Engineer: The target is an ACB domain-containing protein from Flavobacteriales: MLNTLDIQFKEAYEKASSIKEKLPPDTMLRLYSYYKQAVKGDMFALNENDNDNLRNSFKFNAWIQLRGMNENQAKQEYINLVNSIIK

The starting design is an 82-residue minibinder: DEEEEEEGGGTFAGIIRRFARRMDRMEDRFMEVVDRAIDRAEERGLSPEEIRRIIRRIVRRFQREELRLFERAYRQLERAQQ

Backbone model:
């Protein structure tokens, strides 16, 4: 079931597909990076059950530290960035 | 020394695609290094706090690699816009 954030993220992605202007390099890289984290998600780090809860916690926290944000934060940042570009 | 095969490599799309592949490889290696570090730490009986410290060092190492990848892509995009 899609929640409000997921709907807004999909709408932002569709808007971004219509961007035809050249964007600053950092904006292009930020759009890619937020989108990738939003789609790749938190699952990249995990595969586990109760027997390895501590190990999975270490792996999940390592992944989030590297990325700097979780899946939902990335969706919101993507939405904000796209909306700042398209007026 | 190193050669990277790519289609359309001089365009914005080619530059972003190379960046994406390098980031994916870096991320996969990061998780492999973390996995091995946890294995070794558990074999040594290290405390959770000790494991967290080891992981923070690994994170900092890979954040530096990530920054280098970002800067390389940024410069390539910047040149392509001139």
């Amino acid at each position: 079931m899609l929640n409000t954030l997921d709907i807004q993220f999909k709408e932002a992605y569709e808007k971004a597909s219509s961007i035809k202007e050249k964007l600053p390099p950092d904006t292009m890289l930020r759009l890619y990076s937020y989108y990738k984290q939003a789609v790749k998600g938190d699952m990249f780090a995990l595969n586990e059950n109760d027997n390895d809860n501590l190990r999975n916690s270490f792996k999940f926290n390592a992944w989030i530290q590297l990325r700097g944000m979780n899946e939902n934060q990335a969706k919101q940042e993507y939405i904000n960035l796209v909306n700042s570009i398209i007026k | 020394d190193e050669e990277e095969e790519e289609e359309g490599g001089g365009t914005f799309a080619g530059i972003i695609r190379r960046f994406a592949r390098r980031m994916d490889r870096m991320e996969d290696r990061f998780m492999e290094v973390v996995d091995r570090a946890i294995d070794r730490a558990e074999e040594r009986g290290l405390s959770p706090e000790e494991i967290r410290r080891i992981i923070r060092r690994i994170v900092r190492r890979f954040q530096r690699e990530e920054l280098r990848l970002f800067e390389r892509a940024y410069r390539q995009l910047e040149r392509a816009q001139q």

What does the site look like?

Analyst: It is mostly helical, mixing hydrophobic target residues such as Leu29, Tyr32, Phe58 and Trp63 with basic ones such as Lys36, Lys40, Arg55 and Arg67. The binder lays two helices across it. Every structure and outcome here is predicted, with nothing measured.

Engineer: What's the verdict on Phe70→Ala in the binder?

Analyst: Unfavourable, with weaker predicted binding. Phe70, on helix 2, rests against target Asp26 and Leu29, whereas alanine only grazes Leu29 and probably leaves the patch underfilled. The starting design remains the incumbent.

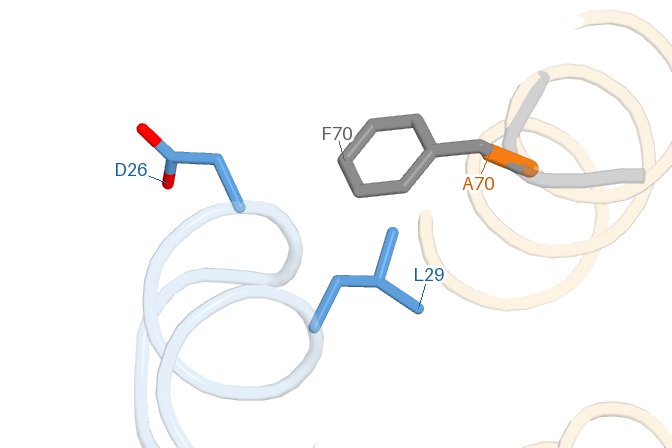
Phe70→Ala, with the old side chain gray, the new one orange, and target Asp26 and Leu29 blue. Dashes in these pictures mark polar contacts in a single prediction; only those that persist from model to model count as bonds in the text.

Engineer: Would you be able to tell me whether Met23→Gln + Ile38→Glu + Phe70→Asn damages the interface?

Analyst: Yes, predicted binding suffers badly. The candidate has no reliable placement, so its contacts are unknown. Met23 only skims the target, but Ile38 lies against target Arg55 and Phe58, and Phe70 covers target Leu29. Making both hydrophobic contacts polar may explain the loss.

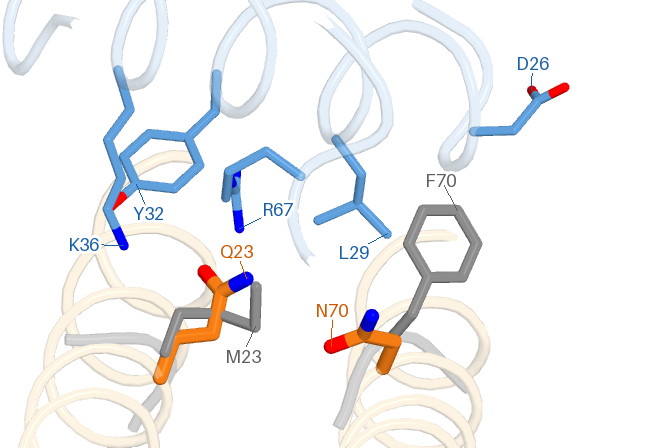
Met23→Gln + Phe70→Asn, overlaid on the incumbent's pose, with target Asp26, Leu29, Lys36 and Arg67.

Engineer: Say whether Ile38→Tyr + Ile55→Val + Ala73→Ser raises binding.

Analyst: It doesn't; it lowers predicted binding sharply, leaving no credible complex. In the incumbent, both isoleucines meet target Phe58, and Ala73 sits on target Leu29. Reshaping one hydrophobic cluster while adding a hydroxyl to another could spoil the fit, but no single substitution can be blamed.

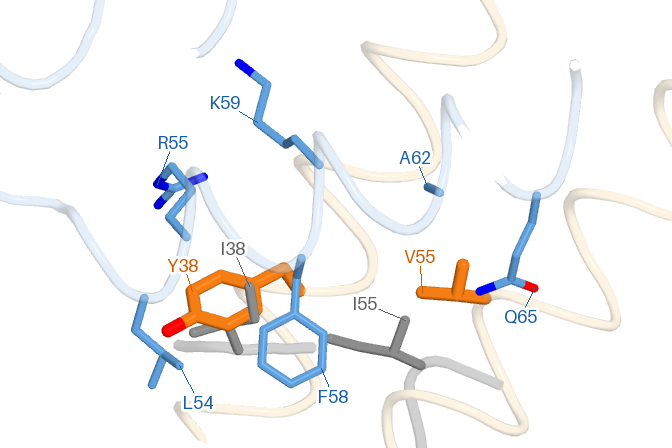
Ile38→Tyr + Ile55→Val near target Arg55, Phe58 and Ala62.

Engineer: Say we engineer Ile16→Gln + Ala20→Phe + Pro48→Trp into the binder. Gain, loss, or no real change?

Analyst: A large predicted loss, with the docking left uncertain. Binder Ala20 sits against target Tyr32, which Ile16 brushes, and binder Pro48 meets target Phe58. Large aromatic rings may not fit where those compact residues sit, and glutamine adds polarity beside a hydrophobic patch.

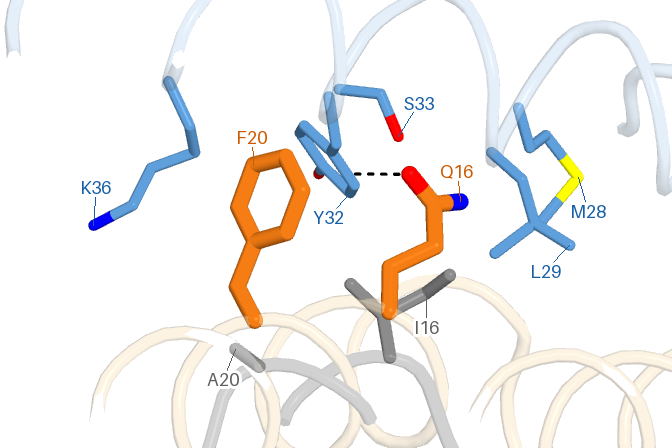
Ile16→Gln + Ala20→Phe near target Met28, Leu29, Tyr32 and Lys36.

Engineer: Does Phe70→Trp compromise recognition of the target?

Analyst: No, predicted recognition improves. The contact shifts from target Asp26 and Leu29 to Leu29 and Arg30. Taken with the alanine result, this suggests that the position rewards a broad aromatic surface. This candidate becomes the incumbent.

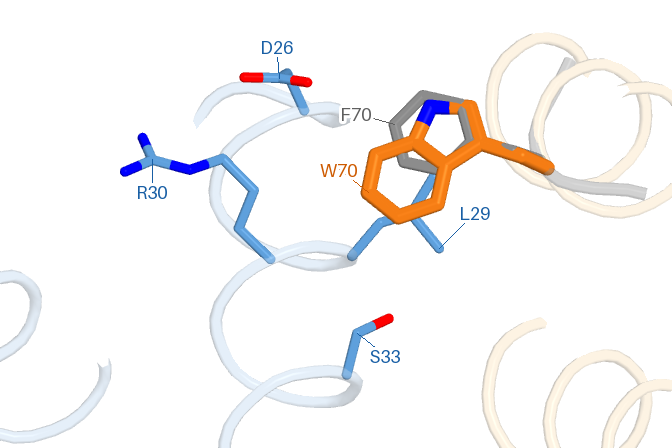
Phe70→Trp beside target Asp26, Leu29, Arg30 and Ser33.

Engineer: Can you tell me whether Ile16→Leu + Gln63→Lys + Glu66→Ala improves or worsens binding?

Analyst: It is predicted to worsen it. Leu16 keeps target Tyr32 and adds Leu29, while Lys63 keeps the hydrogen bond to the target's Gln65 backbone and adds Leu66. However, Ala66 gives up the salt bridge to target Arg67, and binder Glu27 loses its bridge to target Lys36. Lost charge pairing may outweigh the new packing.

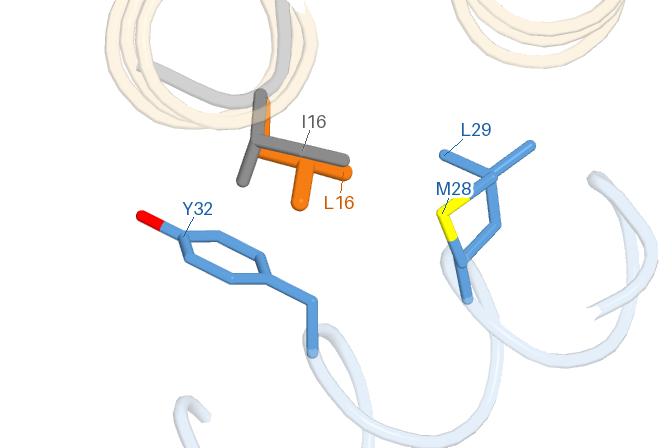
Ile16→Leu beside target Met28, Leu29 and Tyr32.

Engineer: What's the verdict on Phe19→Val?

Analyst: Strongly unfavourable, with much weaker predicted binding and no dependable bound arrangement. Phe19, on helix 1, spans target Leu29 and Tyr32. Valine is hydrophobic too, but it is probably too short to cover that patch, and its branching suits a helix less well.

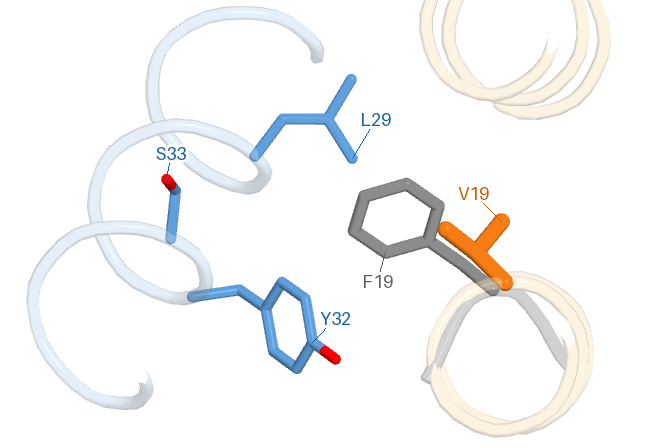
Phe19→Val beside target Leu29, Tyr32 and Ser33.

Engineer: Would Met23→Tyr + Met26→Trp + Glu27→Ile damage the interface?

Analyst: Yes, binding is expected to suffer severely, and the candidate cannot be placed with confidence. Binder Glu27 pairs with target Lys36, Lys40 and Arg67, which isoleucine cannot do. That is a plausible cause, though bulky rings replacing Met23, near target Lys36, and Met26, against target Leu66, could also crowd the interface.

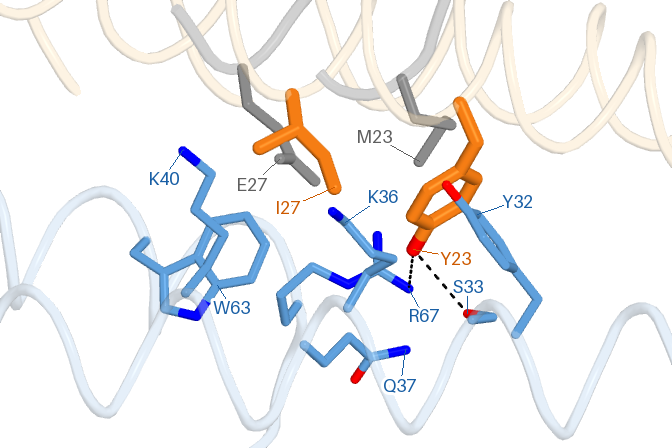
Met23→Tyr + Glu27→Ile among target Lys36, Lys40, Trp63 and Arg67.

Engineer: Say whether Arg17→Glu raises binding.

Analyst: It doesn't; predicted binding is about flat. Neither side chain at this helix 1 position makes a lasting target contact, which probably explains why reversing the charge matters so little. The incumbent keeps Arg17.

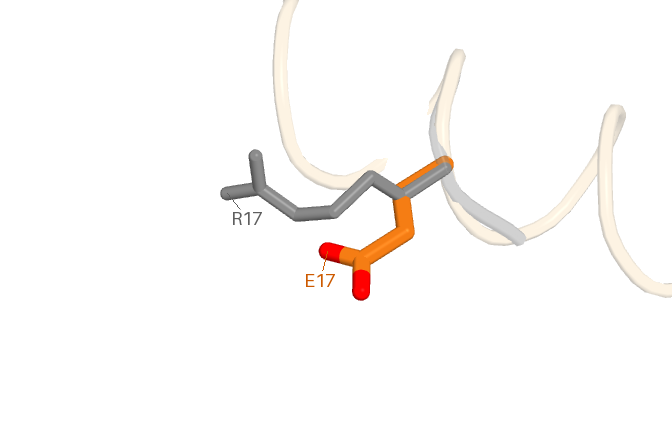
Arg17→Glu, with no target residue close enough to be drawn.

Engineer: Say we put in Phe30→Leu. Gain, loss, or no real change?

Analyst: A large computed loss. Phe30, on helix 1, covers target Ala62 and Leu66, while leucine reaches only Leu66. Binder Val34 also loses target Ala62, although binder Val59 picks it up. The phenyl ring's shape seems to matter beyond its hydrophobicity.

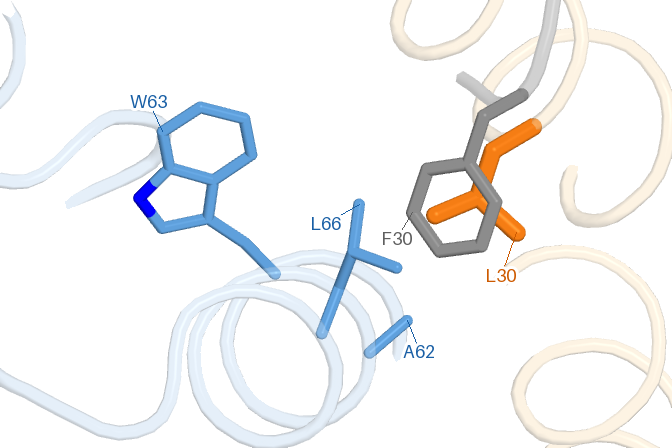
Phe30→Leu beside target Ala62, Trp63 and Leu66.

Engineer: Does Leu77→Gln compromise recognition?

Analyst: Yes, predicted recognition is severely compromised, and no convincing complex emerges. Leu77, on helix 2, nestles among target Pro25, Met28 and Leu29. An amide there would probably shed water without finding hydrogen-bond partners to repay the cost.

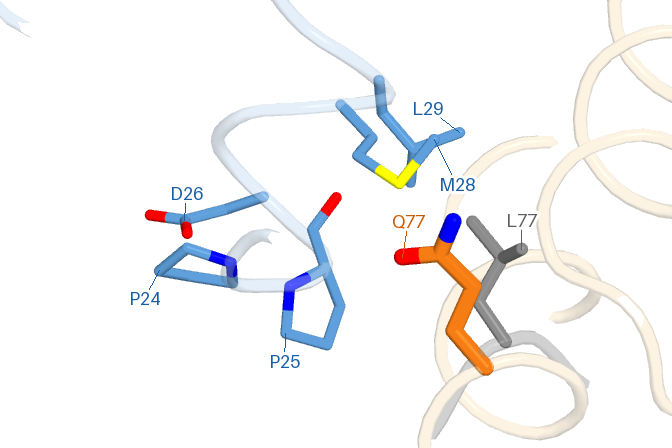
Leu77→Gln beside target Pro25, Met28 and Leu29.

Engineer: Does Arg56→Thr + Ala73→Leu + Glu78→Leu improve or worsen binding?

Analyst: It greatly worsens modelled binding, leaving the new contacts unresolved. Arg56 and Glu78 only brush target Gln65 and Pro25, respectively, while Ala73 sits directly on target Leu29. Leucine may overfill that space, though this candidate doesn't separate the effects.

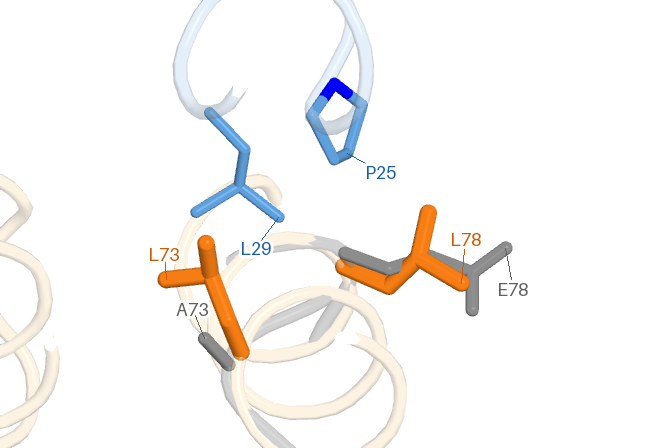
Ala73→Leu + Glu78→Leu, overlaid on the incumbent's pose, with target Pro25 and Leu29.

Engineer: What's the verdict on Met31→Tyr + Asp35→Gln + Ile55→Leu?

Analyst: Very unfavourable, with far weaker predicted binding and no trustworthy placement. Met31 fits against target Ala45, Lys59 and Trp63; Asp35 pairs with target Arg55 and Lys59; Ile55 meets target Phe58 and Ala62. Removing the charge, swapping a flexible chain for a ring, or moving a branch could each contribute.

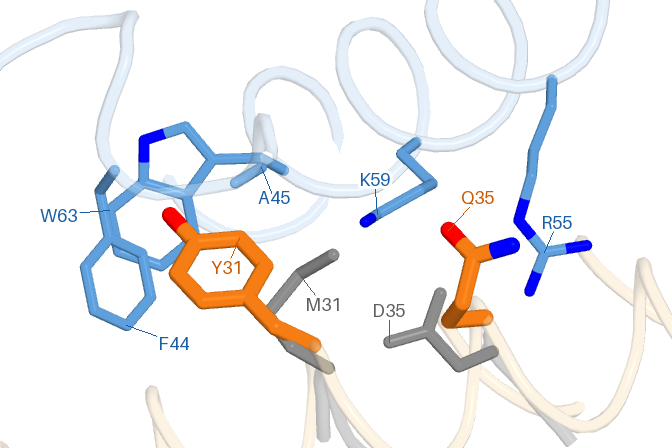
Met31→Tyr + Asp35→Gln, overlaid on the incumbent's pose, with target Ala45, Arg55, Lys59 and Trp63.

Engineer: Would you be able to tell me whether Ile16→Leu + Met23→Gln + Met26→Leu damages the interface?

Analyst: No, it is predicted to benefit binding. Gln23 hydrogen-bonds to target Lys36, which methionine hardly reaches. Leu16 keeps the contact with target Tyr32, and Leu26 draws back from target Leu66. The hydrogen bond may help, but the credit belongs to the set, and all three enter the incumbent. Leu16 and Gln23 also appear in earlier losing candidates, so a poor combination needn't condemn its members.

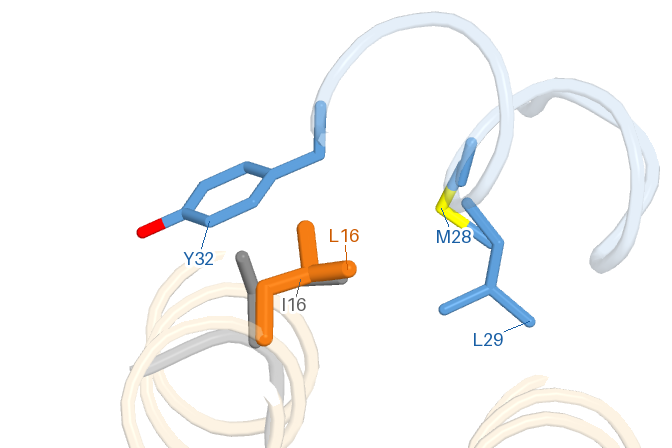
Ile16→Leu near target Met28, Leu29 and Tyr32.

Engineer: Say whether Glu27→Asp raises binding.

Analyst: It doesn't; predicted binding falls steeply. Aspartate keeps target Lys36, Trp63 and Arg67 but loses the salt bridge to Lys40, and binder Gln23 loses its hydrogen bond to target Lys36. Since the charge is unchanged, glutamate's extra reach appears to be what matters.

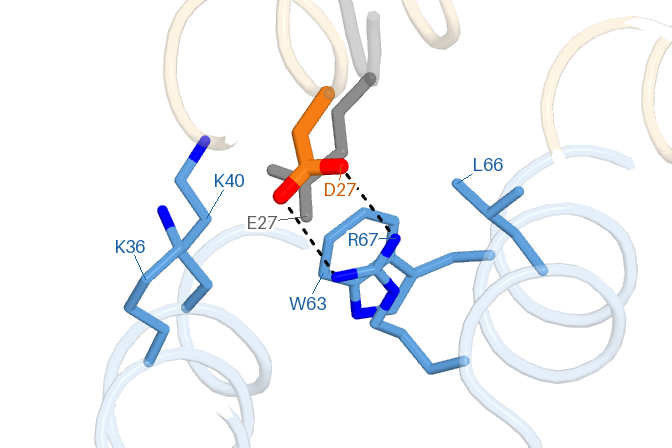
Glu27→Asp among target Lys36, Lys40, Trp63 and Arg67.

Engineer: Say we engineer in Ala20→Gly + Gln63→Lys + Tyr74→Lys. Gain, loss, or no real change?

Analyst: A predicted gain. Tyr74 lies against target Pro25 and Asp26, whereas Lys74 forms a salt bridge with Asp26. Lys63 retains the bond to the target's Gln65 backbone and adds Leu66. Gly20 eases away from target Tyr32 and Lys36, while binder Leu16 and Phe19 gain contacts with Tyr32. Charge matching and local repacking may both help, even though binder Glu27 loses its bridge to target Lys36. All three substitutions join the incumbent.

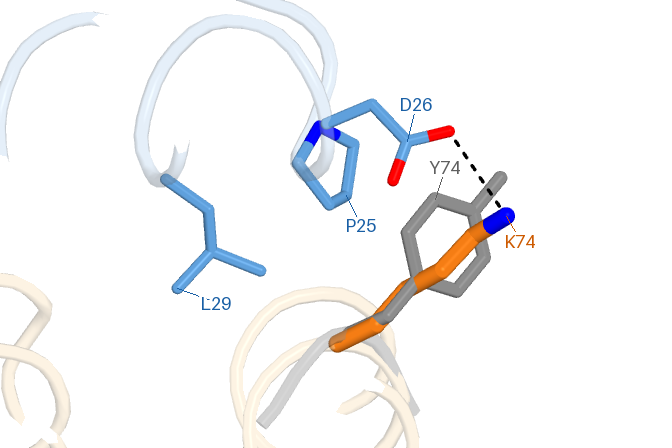
Tyr74→Lys beside target Pro25, Asp26 and Leu29.

Engineer: Does Phe12→Val + Phe30→Trp + Ile38→Tyr compromise recognition?

Analyst: Yes, predicted recognition is compromised. Val12 still meets target Met28, and Tyr38 still meets target Arg55 and Phe58, but Trp30 loses phenylalanine's hold on target Ala62 and Leu66. Target Arg55 also loses a backbone hydrogen bond with binder Asp35 and a salt bridge with binder Glu42. Either region could account for the decline, and the incumbent stands.

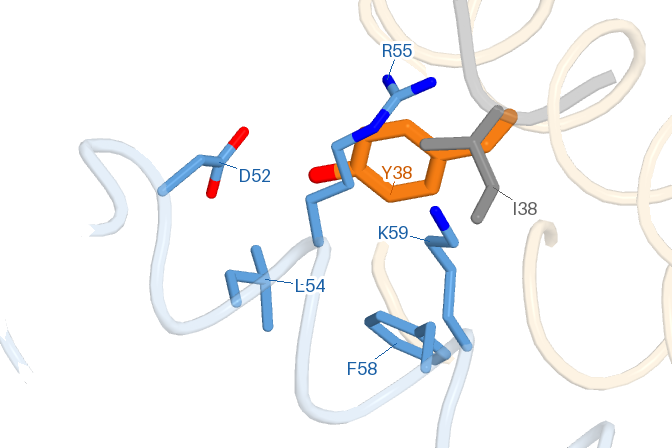
Ile38→Tyr near target Arg55, Phe58 and Lys59.

Engineer: Which design comes out best overall?

Analyst: The incumbent at this point: DEEEEEEGGGTFAGILRRFGRRQDRLEDRFMEVVDRAIDRAEERGLSPEEIRRIIRRIVRRFKREELRLWERAKRQLERAQQ

It carries Ile16→Leu + Ala20→Gly + Met23→Gln + Met26→Leu + Gln63→Lys + Phe70→Trp + Tyr74→Lys. Its interface is confidently modelled, and its predicted binding is far better than the starting design's.

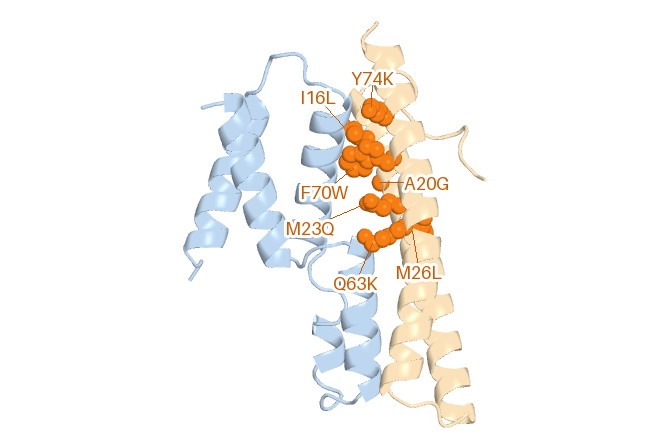
The whole final complex, with the target pale blue, the binder pale orange, and side chains that differ from the start as orange spheres.

Engineer: What does this target want from a binder?

Analyst: The predictions favour closely fitted hydrophobic side chains alongside charges that reach their partners. Single substitutions give the clearest evidence: binder Phe19 on target Leu29 and Tyr32, Phe30 on target Ala62 and Leu66, Trp70 on target Leu29 and Arg30, and Leu77 on target Pro25, Met28 and Leu29. Binder position 27 prefers glutamate, long enough to bridge target Lys40 and Arg67.

Combined substitutions give more tentative support to binder Asp35 and Glu66 opposite the target's basic residues, Gln23 by target Lys36, and Lys74 by target Asp26. They also favour flexible Met31 against target Trp63, Ile38 and Ile55 around target Phe58, and small residues at binder positions 20 and 73.

The predictions argue against shrinking the aromatic anchors, making hydrophobic contacts polar, and shortening or neutralising the interface acids. Even a conservative substitution can be costly where shape or reach matters.